Reading an antibody interface with a Pseudomonas NIPSNAP protein

The target is a NIPSNAP protein from Pseudomonas, or possibly one domain of it, with this sequence: MITCHVRYIIDPHQINAFERYSRSWIPVVTRMGGQHHGYFLPAEGANNVAYCLFSFSSLADYEQYRQEAAVDPECVRLVEEASELKFIMSYERTFFRPLLA

The binder is an antibody Fv whose heavy and light variable domains start as follows: VH: QVQLVQSGAEVKKPGASVKVSCKASGYNIIFYAMNWMRQAPGQGLEWMGWINKYYERTTYADKFQGRVTFTLDTSISTAYMELSRLRSDDTAVYYCARLSAFFRMTGALDIWGQGTLVTVSS VL: DVVMTQSPLSLPVTLGQPASISCRSSQSVPERDGKSLFHWYLQKPGQSPQLLIYEASSRFSGVPDRFSGSGSGTDFTLKISRVEAEDVGVYYCMQSQVKNLTFGQGTKLEIK

The site is mostly helical, centred on the target's stretch from Gln64 to Ser83. Ala70, Val71, Pro73, Val76 and Val79 offer a nonpolar surface among polar residues such as Arg66, Gln67, Asp72 and Glu80. Binder residues carry H: or L: and are numbered sequentially along each chain, while target residues have no prefix. All structures and binding effects here are computed, and only experiments could confirm them.

In the starting design, H:Asn52 hydrogen-bonds to the backbone of Ala70, and H:Tyr55 lies against Arg66, Ala69, Ala70 and Val79. What happens when H:N52V and H:Y55I make both aliphatic? Predicted binding is far weaker, and the start remains the best design so far. The model cannot place this variant reliably. Valine's side chain cannot hydrogen-bond and isoleucine has no broad ring, so either loss could be responsible.

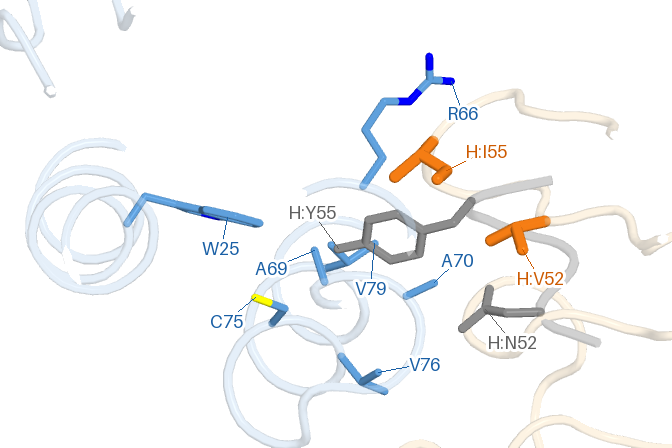
H:Y55I and H:N52V near Arg66, Ala69, Ala70 and Val79, with old side chains gray, new ones orange and target residues blue. The close-ups each come from a single predicted structure, whose polar contacts are dashed; a bond that most other predictions lack is treated as absent in the text.

H:Arg57 touches Gln67 and forms a salt bridge with Glu63, but sits near the like charge of Arg66. H:Phe102 has no steady contact. How do H:R57A and H:F102D fare? The variant scores far above the start, and both substitutions are carried forward. Alanine rests on Gln67, aspartate grazes Pro73, and H:Tyr55 trades its packing on Arg66 for hydrogen bonds with Arg66 and Cys75. Relief of charge repulsion may let the loop settle, though this step cannot divide the credit.

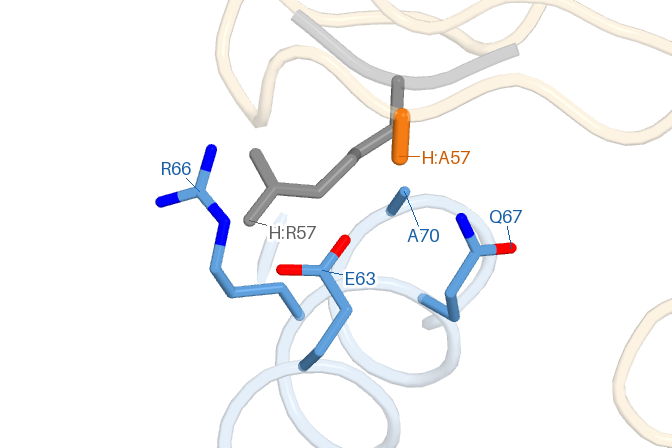
H:R57A beside Glu63, Arg66, Gln67 and Ala70.

With H:Asn52 still bonded to Ala70 and H:Tyr54 resting on Val79, what do H:N52I and H:Y54W do? The modelled interaction gets much weaker than in the best design so far. No dependable pose emerges. Losing the asparagine's hydrogen bond is again a suspect, but so is the bulk of tryptophan.

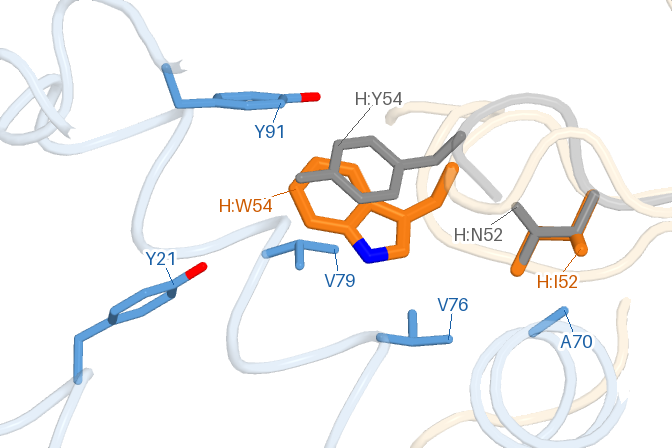
H:Y54W and H:N52I laid onto the earlier design's pose, near Ala70, Val76, Val79 and Tyr91.

H:Tyr32 covers Val76 and Glu80 and hydrogen-bonds to the latter, while L:Lys99 leans on Gln67. Where do H:Y32R and L:K99N land? They score below the best design so far. Arginine forms a salt bridge with Glu80 but leaves Val76, and asparagine only skims Gln64 and Gln67. An ion pair may not repay the packing given up at the two positions.

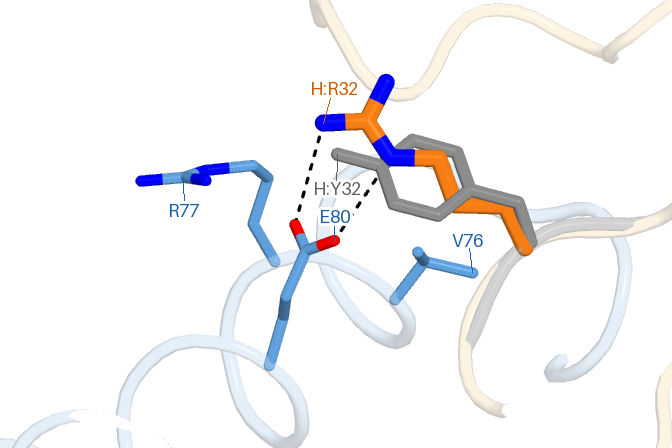
H:Y32R with Val76, Arg77 and Glu80.

In the third heavy-chain loop, H:Ser100 just reaches Pro73 and H:Phe103 sits against it. What follows from H:S100F and H:F103I? By the model, this variant is far less likely to bind. Its placement is too uncertain for contacts to explain why, although a large ring in place of serine could distort the loop.

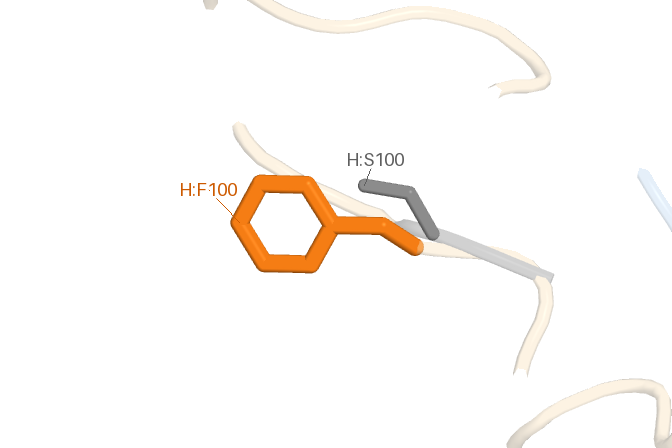
A close view of H:S100F.

Suppose H:Phe103, on Pro73, changes along with L:Ser96, which has no consistent target partner. What comes of H:F103L and L:S96F? Predicted binding is stronger, and this becomes the best design so far. Leucine touches both Pro73 and Glu74, the new phenylalanine meets Val71, and nearby L:Val98 gains contact with Gln67 and Val71. Fuller burial of this largely nonpolar patch is a plausible reason.

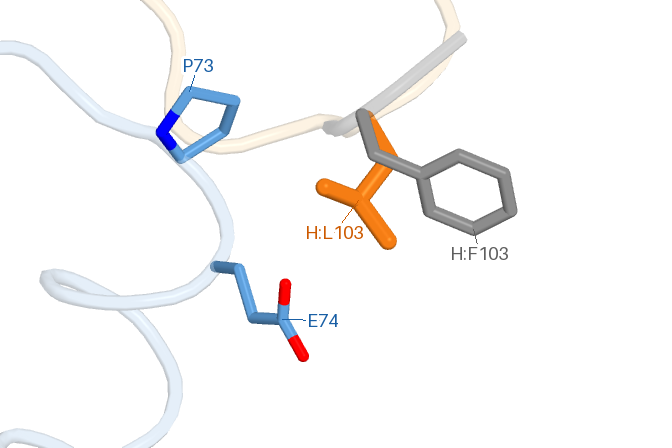
H:F103L beside Pro73 and Glu74.

H:Tyr54 contacts Val79, and H:Thr106 contacts Pro73. How do these nonpolar partners respond to H:Y54L and H:T106V? The modelled interaction gets weaker. Both new residues keep those partners, but H:Tyr55 loses its packing on Val79 and its hydrogen bond to Cys75. Perhaps the ring of H:Tyr54 helps position its neighbour.

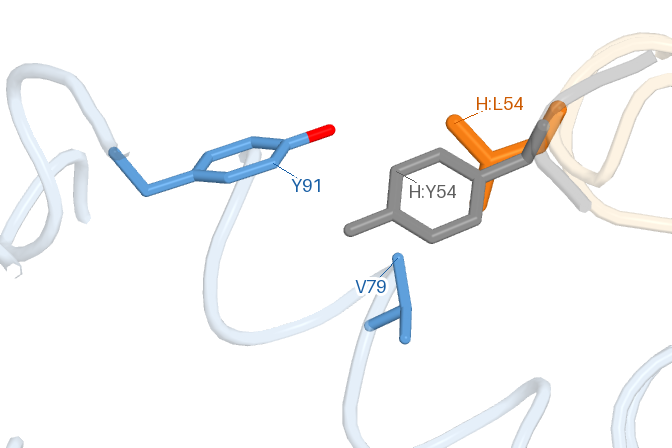
H:Y54L with Val79 and Tyr91.

Gln67 has H:Ala57 resting against it and H:Thr59 hydrogen-bonded to it. What is the effect of H:A57S and H:T59V? Predicted binding is about the same, and neither substitution is kept. Both new side chains make only glancing contact, while L:Lys99 switches from packing against Gln67 to hydrogen-bonding with it. One polar partner may be standing in for another.

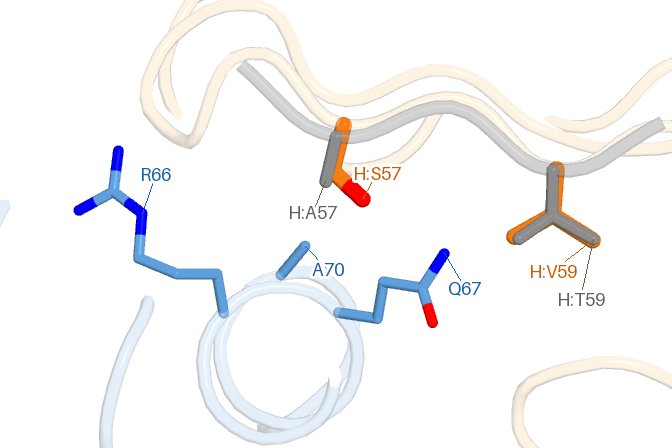
H:A57S and H:T59V near Arg66, Gln67 and Ala70.

Return to H:Tyr32, on Val76 and Glu80, and to H:Asp102, at the edge of Pro73. How does a step combining H:Y32K and H:D102S compare? It scores below the best design so far. Lysine pairs with Glu80 and gives up Val76, just as arginine does, while serine still grazes Pro73. The repetition suggests that tyrosine's packing is worth more than a positive charge, though neither step changes it alone.

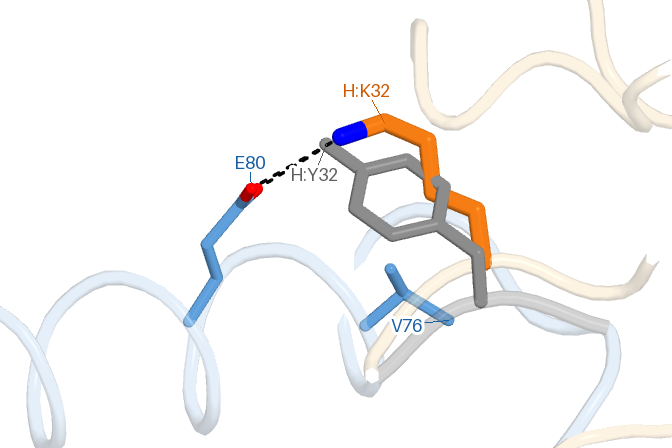
H:Y32K beside Val76 and Glu80.

H:Asp102 hardly meets the target, whereas L:Phe96 lies on Val71. What should we expect of H:D102Y with L:F96L? The result is less likely to bind, by the model. Tyrosine merely brushes Pro73 and Arg77, leucine makes no steady contact, and L:Val98 loses Gln67 and Val71. The light-chain contacts that arrive with phenylalanine leave with it, which suggests that its ring supports this patch. Losing the aspartate may also matter.

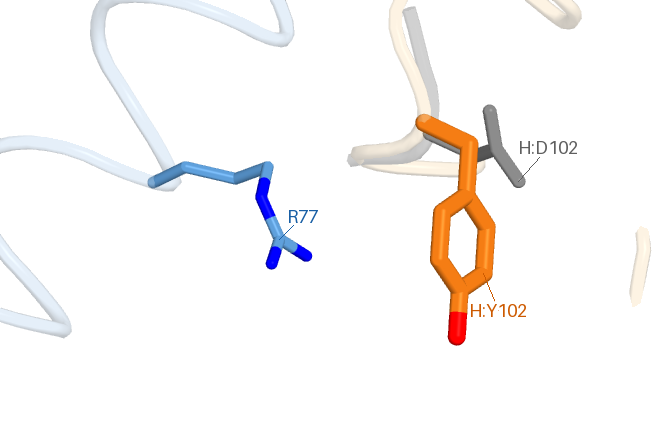
H:D102Y near Arg77.

H:Trp50 spans Gln67, Ala70 and Val71, and H:Leu99 also presses on Val71. What about H:W50Y and H:L99R? Predicted binding is much weaker. Tyrosine keeps Val71 and hydrogen-bonds to Gln67, but leaves Ala70, and H:Thr59 loses its own bond to Gln67. Arginine still reaches Val71. A smaller ring and a charge beside nonpolar surface could both be costly.

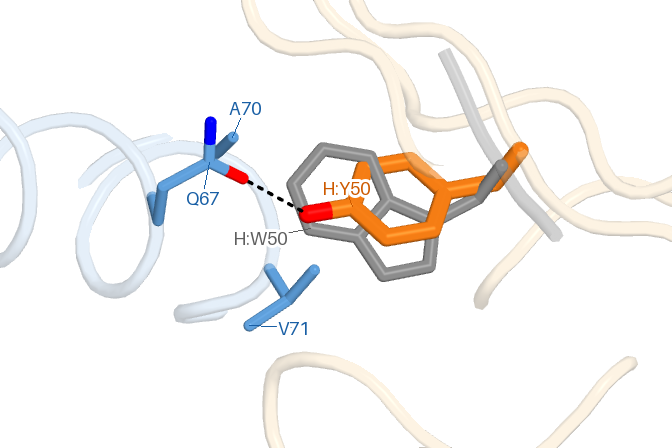
H:W50Y with Gln67, Ala70 and Val71.

The methyl group of H:Ala101 sits against Val76. What does a larger side chain do in the single substitution H:A101L? This variant scores far below the best design so far. Leucine loses the Val76 contact and only skims Pro73. The space probably fits little more than a methyl group, so the added hydrophobic surface cannot be used.

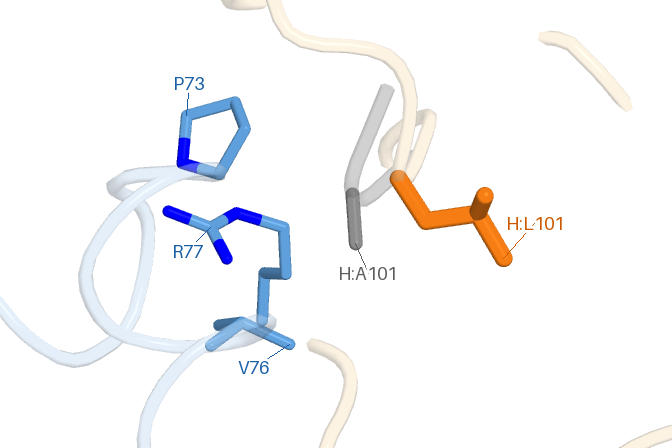
H:A101L near Pro73, Val76 and Arg77.

H:Tyr55 lies among Trp25, Ala69, Ala70 and Val79, with its hydroxyl bonded to the backbone of Cys75. What happens when H:Y55F removes only that hydroxyl? The modelled interaction gets stronger, and the substitution joins the best design so far. Phenylalanine keeps those packing partners and the bond from its own backbone to Arg66, and now lies against Cys75. In such a nonpolar pocket, the hydroxyl's hydrogen bond probably fails to repay the cost of leaving water.

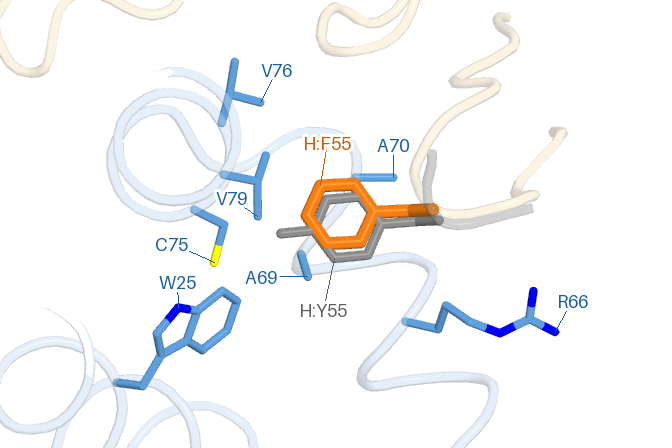
H:Y55F among Trp25, Ala69, Ala70, Cys75 and Val79.

With H:Phe55 in that pocket and H:Tyr54 on Val79, how do H:Y54W and H:F55L turn out? By the model, binding becomes far less likely. Tryptophan retains Val79, but leucine loses Trp25, Ala69 and Cys75, and a new salt bridge from H:Glu56 to Arg93 does not compensate. An underfilled pocket is a likely cause, although tryptophan appears in both of its steps with a large drop and may share the blame.

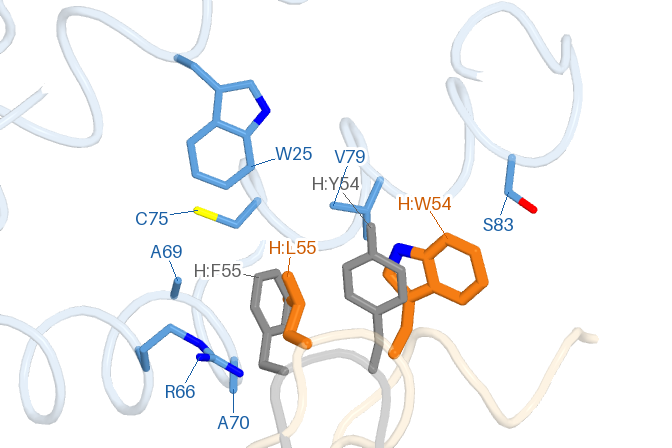
H:F55L and H:Y54W near Trp25, Ala69, Ala70, Cys75 and Val79.

H:Thr58 bonds to Gln67 through its backbone, and L:Arg32 forms salt bridges with Asp72 and Glu74 while lying near Arg31. What do H:T58Q and L:R32K change? Predicted binding is essentially unchanged, so the best design so far stands. Glutamine preserves the backbone bond, which needs no particular side chain. Lysine stays near Arg31 and keeps Asp72 but loses Glu74, suggesting that the latter bridge adds little.

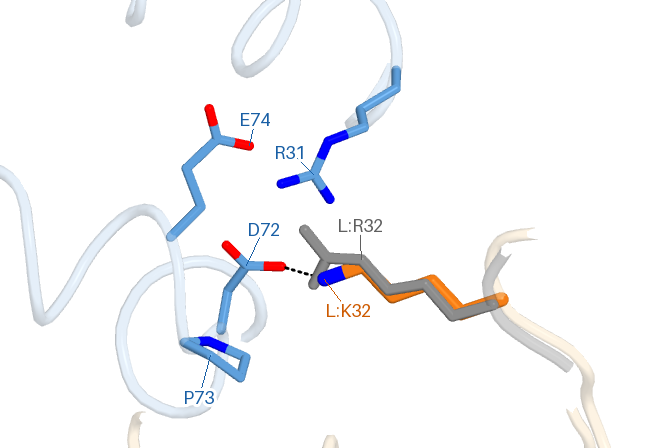
L:R32K with Arg31, Asp72, Pro73 and Glu74.

The best design overall carries H:Y55F, H:R57A, H:F102D, H:F103L and L:S96F. It scores far above the start, and its interface is modelled with confidence. Its sequence is: VH: QVQLVQSGAEVKKPGASVKVSCKASGYNIIFYAMNWMRQAPGQGLEWMGWINKYFEATTYADKFQGRVTFTLDTSISTAYMELSRLRSDDTAVYYCARLSADLRMTGALDIWGQGTLVTVSS VL: DVVMTQSPLSLPVTLGQPASISCRSSQSVPERDGKSLFHWYLQKPGQSPQLLIYEASSRFSGVPDRFSGSGSGTDFTLKISRVEAEDVGVYYCMQFQVKNLTFGQGTKLEIK

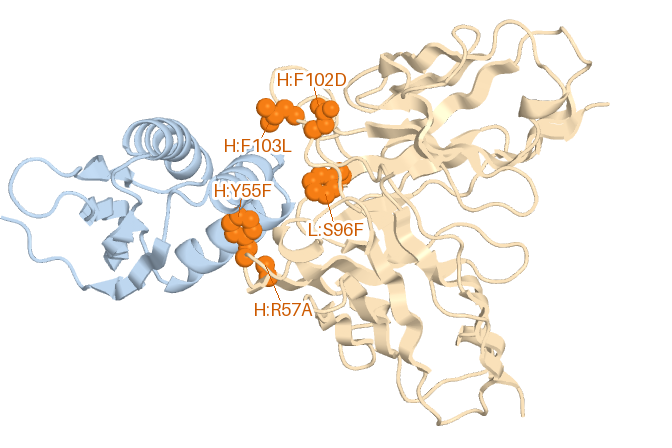
The whole final complex, with the target pale blue, the binder pale orange and side chains that differ from the start as orange spheres.

What, then, does this target want from a binder? The predictions favor closely fitted cover for its nonpolar helical surface. The clearest evidence, from single substitutions, supports H:Phe55 in the pocket by Trp25 and Cys75, and the small H:Ala101 against Val76. Paired substitutions point less directly to H:Trp50, H:Leu99 and L:Phe96 around Val71, H:Leu103 on Pro73, H:Tyr54 on Val79, and H:Tyr32 across Val76 and Glu80. They also favor keeping the hydrogen bond from H:Asn52 to Ala70, and a small neutral residue such as H:Ala57 near Arg66. The polar contacts with Gln67 and Glu74 appear more tolerant.

The predictions argue against enlarging H:Ala101 and, less certainly, H:Ser100 or H:Tyr54. They also disfavor aliphatic replacements for H:Asn52 or H:Phe55, positive charge beside Arg66 or Val71, and trading a well-seated aromatic ring for a salt bridge.